# Design review: a minibinder for a CopG family ribbon-helix-helix protein

The surface the binder covers on this Sphingomonas ribbon-helix-helix protein, a member of the CopG family, is a set of strands bordered by loops and helices. It presents a mix of aromatic, aliphatic, polar and acidic side chains.

Target sequence: MYYLAFVYDYPGGFGFVAPDVEGFTAHVETDDFSAAVSEARKVLAAHLTALLDAGGQLPRARSIKDLVAQPDLRPDFEEAITTVMLPALVSSGRTKRVNISLDENTIQLIDQAARERGLTRSAYVAEAAREFV

Starting binder, 70 residues: MRERAERFLRVLRRRFERLQAKLADFVAEVAASGPPPGDGREDRNTLRAMVFALESLRENLAPLIEVLAQ

Co-folded model of the target and the binder:
């Protein structure tokens, strides 16, 4: 599930809001847009995790067709420099043991990447999955 | 720098005001309704989520306001 985010100019970087995730915002001081989106994704993940911990539920993600039709969002579509889609990433705080089957060359790449980062296989896989979504 | 910060601050302020209005409407609706079925957990969770959203937005506004005050 993905939420649409409006992207705005911000001194030294970019500002983000998501109409369907009330209270979420991020401001990232960089001129690297890809890095700014990556950081906004992490901020959203932390926000959604904290929302669930506070007893809330994941907000409904409206389609872009529905959002464009909302009169109260017209200023945001007009003022934003662009939009991006941010994934709904949350952590339960609990781990479960799972078994998966992968190509042996893929397992070697995973283990090499985990070693290079000082991570366990499990930690690397979890981090990589969050970054790729 | 000042003009772009002011634009983003206006966006955030607009969202903050909208959320405050939604909270006020929710509180008024709850007050006008009879006792909820069950223990009221659903209303409490909704209230917590709205308060969480307001607190999150306020925390992000504070650094931006500091920049503009300089």
């Amino acid at each position: 599930m993905y939420y649409l985010a409006f992207v705005y100019d911000y001194p030294g970087g970019f500002g983000f809001v998501a109409p369907d995730v009330e209270g979420f915002t991020a401001h990232v001081e960089t001129d690297d847009f890809s890095a700014a989106v990556s950081e906004a994704r992490k901020v959203l993940a932390a926000h959604l995790t904290a929302l669930l911990d506070a007893g809330g539920q994941l907000p409904r993600a409206r389609s872009i067709k529905d959002l464009v039709a909302q009169p109260d969002l017209r200023p945001d579509f007009e003022e934003a420099i662009t939009t991006v889609m941010l994934p709904a990433l949350v952590s339960s705080g609990r781990t479960k043991r799972v078994n998966i089957s992968l190509d042996e060359n893929t397992i070697q790449l995973i283990d090499q990447a985990a070693r290079e980062r000082g991570l366990t296989r499990s930690a690397y896989v979890a981090e990589a999955a969050r970054e790729f979504v | 720098m000042r003009e772009r910060a002011e634009r983003f601050l206006r966006v955030l302020r607009r969202r903050f005001e909208r959320l405050q209005a939604k909270l006020a409407d929710f509180v008024a609706e709850v007050a006008a309704s009879g006792p909820p079925p069950g223990d009221g957990r659903e209303d409490r969770n909704t209230l917590r989520a709205m308060v969480f959203a307001l607190e999150s937005l306020r925390e992000n506004l504070a650094p931006l306001i500091e920049v503009l005050a300089q």

Every structure and every effect on binding described here is computed, not measured.

## 1. Arg14Tyr/Phe52Leu

Scored against the starting design, Arg14Tyr/Phe52Leu is predicted to bind worse. It removes a positive charge from the binder's first helix and an aromatic ring from its second. Neither design can be placed reliably on the target, so contacts cannot explain the result. Both edits are dropped.

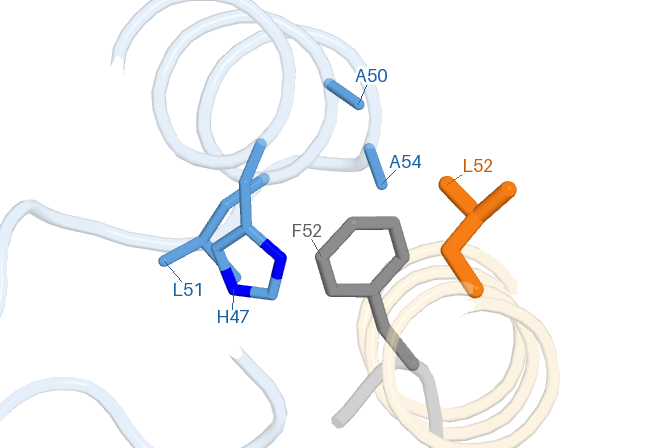
Phe52Leu near target His47, Ala50, Leu51 and Ala54, with the old side chain gray, the new one orange and target residues blue. Throughout, dashed lines are the polar contacts of just the one model drawn; some don't hold up in repeat predictions, and the text doesn't count them.

## 2. Leu19Phe/Asn60Gln

Benchmarked against the starting design, Leu19Phe/Asn60Gln ranks lower for predicted binding. It enlarges a hydrophobic side chain in helix 1 and lengthens an amide in helix 2. The binder's placement remains uncertain, and neither edit can be singled out or is kept.

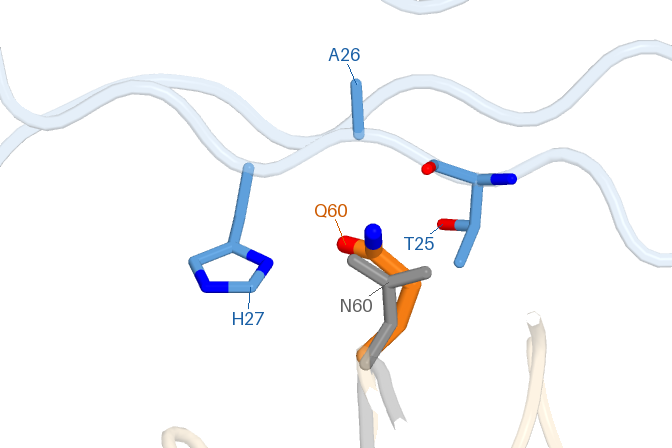
Asn60Gln beside target Thr25, Ala26 and His27.

## 3. Val27Glu

Val27Glu is predicted to roughly preserve the starting design's affinity. It puts an acid in place of a branched hydrophobic side chain in helix 1, again with no dependable pose to interpret. The starting design stays.

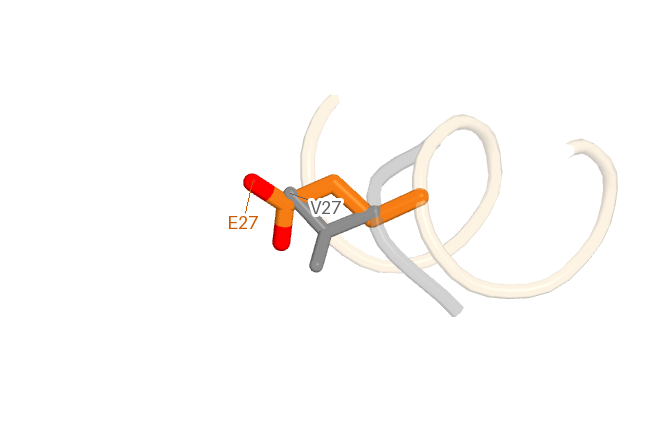
Val27Glu, with no target residue close enough to draw.

## 4. Val11Ser

Val11Ser is likely an improvement in computed binding over the starting design, and it is carried forward. The binder now takes a definite pose, in which Ser11 on helix 1 rests against target Tyr8 and hydrogen-bonds to both that residue and target Asp76. Valine cannot make those bonds, so a small hydroxyl plausibly suits this polar spot better.

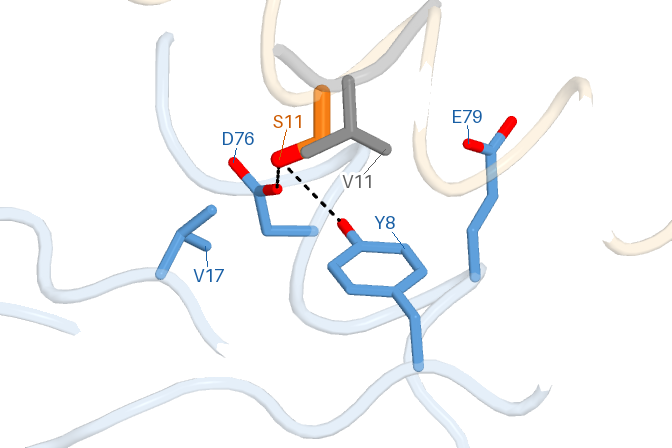
Val11Ser among target Tyr8, Val17, Asp76 and Glu79.

## 5. Ala53Ser/Val67Leu

Placed in the best design so far, Ala53Ser/Val67Leu shifts predicted binding favorably, and both helix 2 edits are kept. Binder Ala53 lies against target Glu22, whereas Ser53 only grazes target Gly23 and Leu51. Position 67 has no lasting contact with either side chain.

Elsewhere, binder Arg18 gains a salt bridge to target Glu22, and binder Asn45 meets target Gly55. Binder Arg14 loses its bridge to target Glu79, and binder Ser56 its packing against target Gly23. The benefit may be indirect and cannot be assigned to either edit.

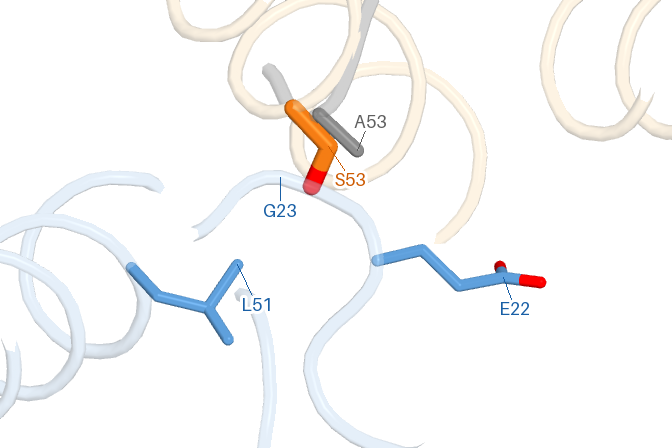
Ala53Ser near target Glu22, Gly23 and Leu51.

## 6. Arg15His

In a word, the prediction for Arg15His is worse. Arg15, on binder helix 1, lies against target Val17 and forms a salt bridge with target Asp76. Histidine keeps the Val17 contact, adds target Pro19, Glu22 and Gly23, and hydrogen-bonds to nearby target backbone, but it gives up the bridge. Binder Arg18 also loses its bridges to target Glu22 and Asp72. These charge pairs appear to outweigh the contacts gained here and elsewhere, and Arg15 stays.

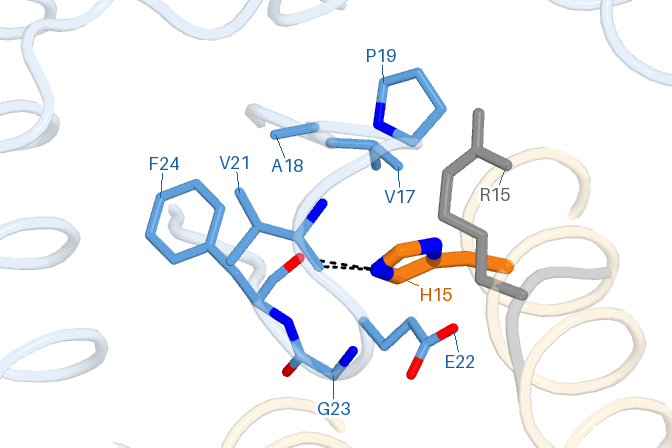
Arg15His beside target Val17, Pro19, Val21, Glu22, Gly23 and Phe24.

## 7. Pro63Glu

Scored against the best design so far, Pro63Glu has better predicted binding and is adopted. Binder Pro63 makes no sustained contact, while Glu63 hydrogen-bonds to target His27. Binder Leu64, Leu67 and Leu68 also settle against target His27, Glu29 and Tyr10, respectively. Proline interrupts helical hydrogen bonding, so removing it may help this end of helix 2 lie along the strands.

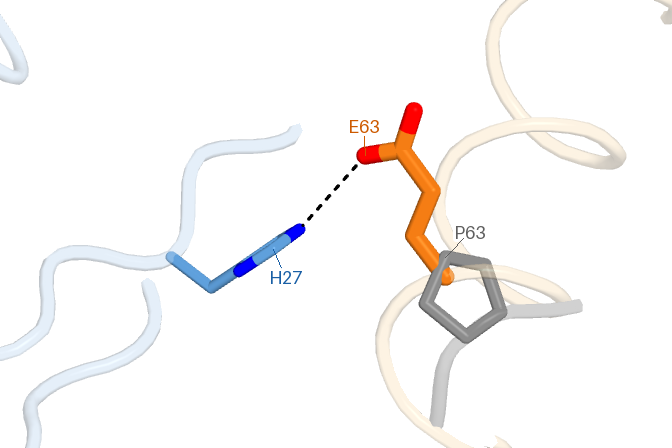
Pro63Glu next to target His27.

## 8. Leu12Phe

Benchmarked against the best design so far, Leu12Phe ranks lower for modelled binding. Both side chains reach target Thr25 from helix 1. Binder Asn60 switches from packing against that threonine to hydrogen bonding with it, and binder Arg14 gains a bridge to target Glu79. The contacts do not explain the decline, though the rigid ring may fit less comfortably. Leu12 stays.

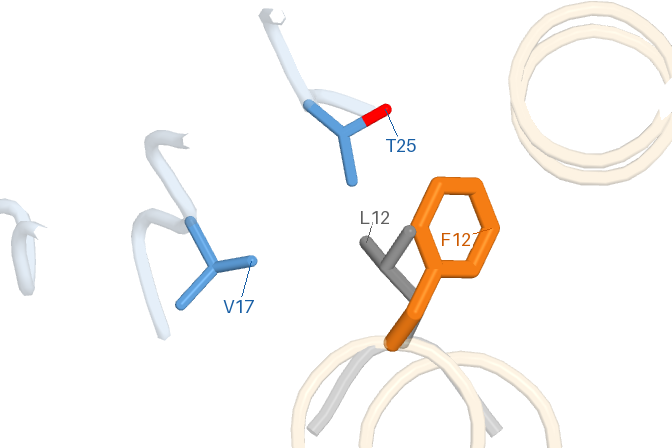
Leu12Phe with target Val17 and Thr25.

## 9. Phe8Arg/Leu57Phe

Compared with the best design so far, Phe8Arg/Leu57Phe is predicted to reduce affinity sharply and is discarded. Beforehand, binder Phe8 in helix 1 nestles against target Tyr8, Tyr10 and Gly15, and binder Leu57 in helix 2 against target Gly23 and Thr25. Afterward, the binder has no reliable placement. Putting a charge into the aromatic patch could be responsible, as could crowding at position 57, but the two are not separated.

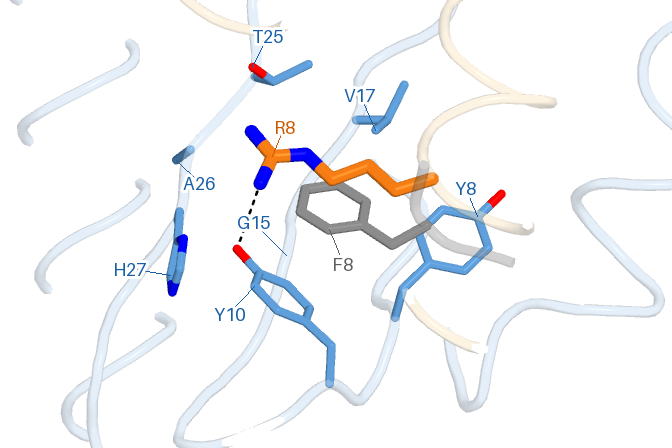
Phe8Arg among target residues including Tyr8, Tyr10, Gly15 and His27.

## 10. Arg18Lys/Lys22Arg

Arg18Lys/Lys22Arg is likely a wash for predicted binding and is not kept. On binder helix 1, Lys18 retains the salt bridge to target Asp72 but loses the one to target Glu22. Binder Arg22 lies against that glutamate and pairs with it, just as lysine does. Conserving both positive charges may be what matters.

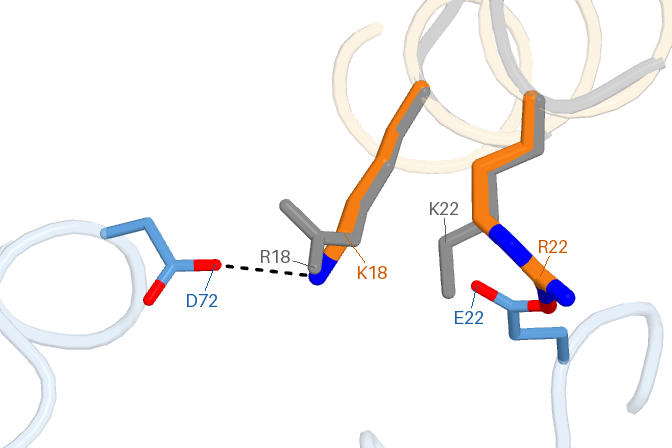
Arg18Lys/Lys22Arg with target Glu22 and Asp72.

## 11. Arg2Asp

Introduced into the best design so far, Arg2Asp shifts computed binding favorably and is carried forward. Arg2, in the binder's opening loop, has no stable partner, whereas Asp2 touches target Pro11. Binder Arg4 gains packing against target Tyr10 and Pro11, while binder Leu64 loses contact with that tyrosine. Aspartate often stabilizes the start of a helix, which might help position Arg4.

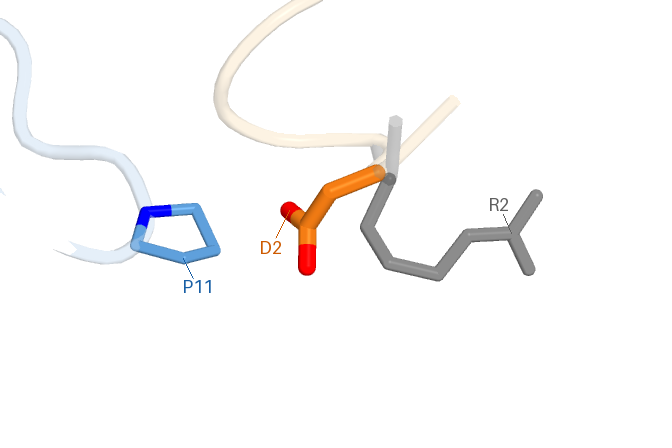
Arg2Asp beside target Pro11.

## 12. Asp2Tyr

The one-word forecast for Asp2Tyr is worse. Tyrosine loses the loop's contact with target Pro11 and finds no steady replacement, and binder Arg4 leaves target Tyr10. Gains elsewhere, including binder Phe8 against target His27, apparently do not compensate. With arginine and tyrosine both ranking below it, a short acidic side chain seems to suit this position, and Asp2 stays.

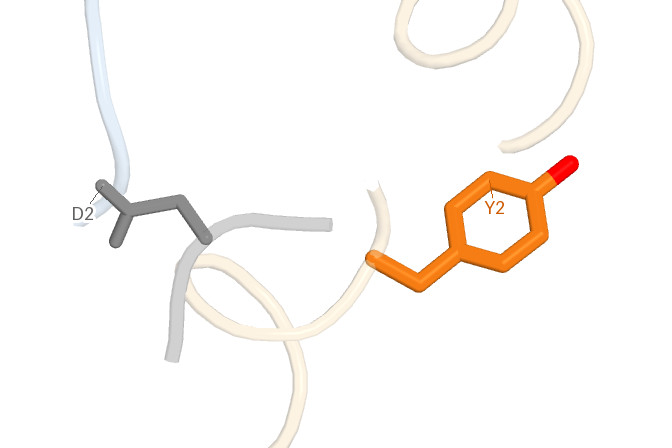
Asp2Tyr, with the old binder laid onto the new pose and no target residue near enough to draw.

## 13. Arg18Lys

Scored against the best design so far, Arg18Lys alone has about equivalent predicted binding. As in variant 10, lysine holds the bridge to target Asp72 and gives up target Glu22. That second bridge appears dispensable, perhaps because binder Lys22 also pairs with the glutamate. Arg18 is retained.

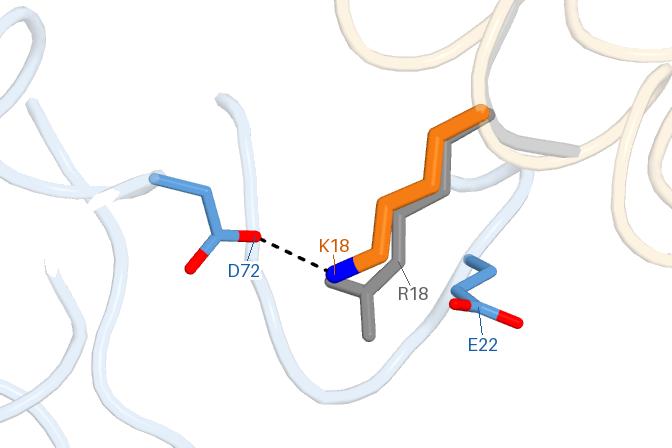
Arg18Lys near target Glu22 and Asp72.

## 14. Leu61Ile/Leu64Phe

Set against the best design so far, Leu61Ile/Leu64Phe ranks higher for predicted binding, and both helix 2 edits are adopted. Position 61 makes no persistent target contact before or after. Binder Leu64 touches target His27, while Phe64 spans target Tyr10 and His27.

Binder Phe8 gains target Phe16, although binder Ser56 and Leu57 lose contacts with target Gly23, and binder Leu68 with target Tyr10. Broader aromatic packing at position 64 is a plausible explanation, but no variant isolates it from Leu61Ile.

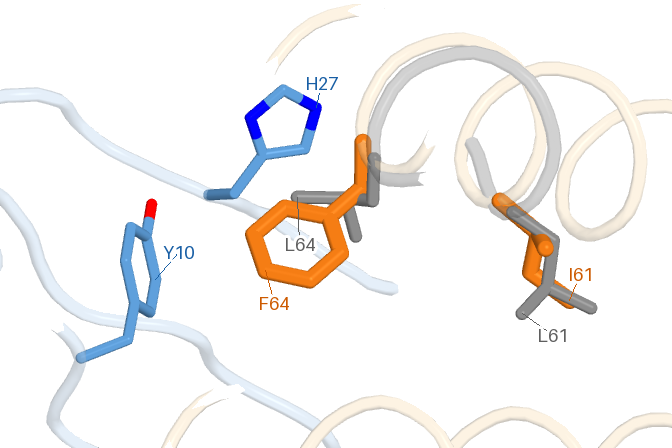
Leu61Ile/Leu64Phe with target Tyr10 and His27.

## 15. Leu57Ile

Relative to the best design so far, Leu57Ile is expected to leave affinity about the same. The contact from this helix 2 position moves from target Thr25 to Gly23, while binder Phe8 and Arg18 add packing against target His27 and Glu22, respectively. Either aliphatic shape seems acceptable, and Leu57 stays.

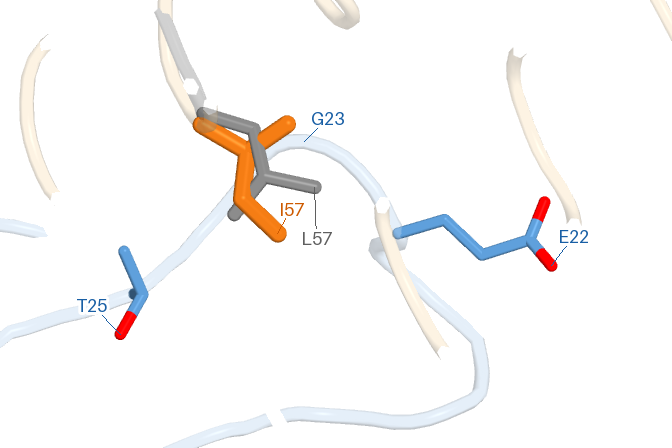
Leu57Ile near target Glu22, Gly23 and Thr25.

## 16. Leu12Met

Leu12Met is likely a wash in modelled binding, so leucine remains. Methionine keeps contact with target Thr25 but loses target Val17. Binder Phe8 gains target His27, and binder Asn60 a hydrogen bond to the backbone of target Thr25. Together with variant 8, this suggests that position 12 accepts a flexible hydrophobic chain more readily than a ring.

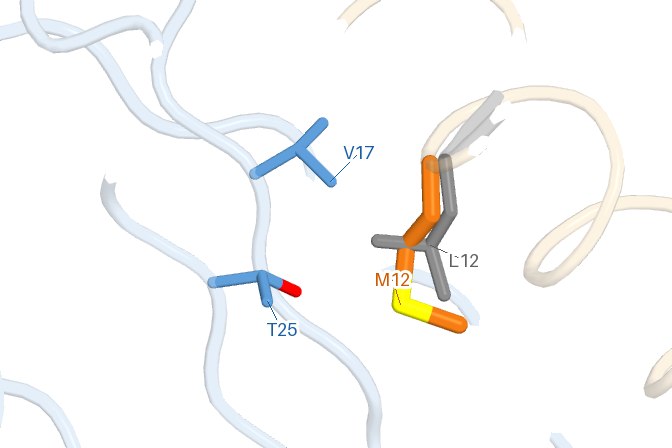
Leu12Met beside target Val17 and Thr25.

## The resulting design

The best design overall is variant 14, which carries Arg2Asp/Val11Ser/Ala53Ser/Leu61Ile/Pro63Glu/Leu64Phe/Val67Leu. It is predicted to bind far better than the start, with a confidently modelled interface.

Final sequence: MDERAERFLRSLRRRFERLQAKLADFVAEVAASGPPPGDGREDRNTLRAMVFSLESLRENIAEFIELLAQ

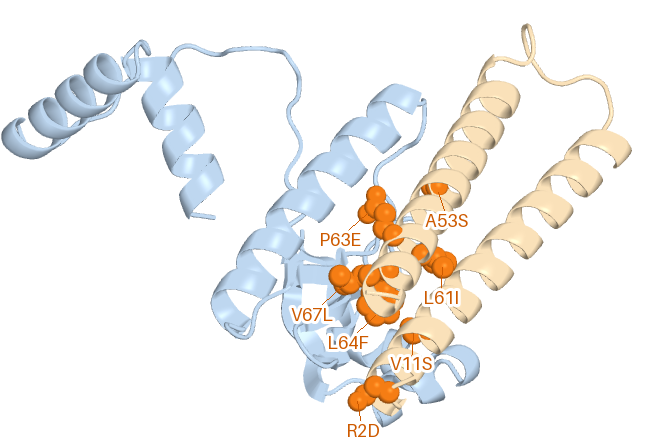
The final complex, with the target pale blue, the binder pale orange and side chains that differ from the start as orange spheres.

## What this target wants from a binder

Over the strands, the predictions favor hydrophobic and aromatic cover. Binder Phe8 covers target Tyr8, Tyr10, Gly15 and Phe16, and binder Phe64 spans target Tyr10 and His27, though neither position is tested alone. Near target Thr25, leucine or methionine serves at binder position 12, and leucine or isoleucine at 57. Binder Phe52 covers a separate helical patch of target His47, Ala50, Leu51 and Ala54.

Facing target Glu22, Asp72, Asp76 and Glu79, the models favor positive charge along helix 1, supplied by binder Arg10, Arg14, Arg15, Arg18 and Lys22. Arginine is preferred to histidine at 15, while 18 and 22 tolerate the arginine and lysine swaps tried. The models also favor specific polar binder residues: Ser11 by target Tyr8 and Asp76, Glu63 by target His27, and Asp2 by target Pro11.

The predictions argue against arginine or tyrosine at binder position 2, valine at 11, phenylalanine at 12, proline at 63 and especially the Phe8Arg/Leu57Phe pair. Added contacts alone are a poor guide, since several variants gain them and still rank lower.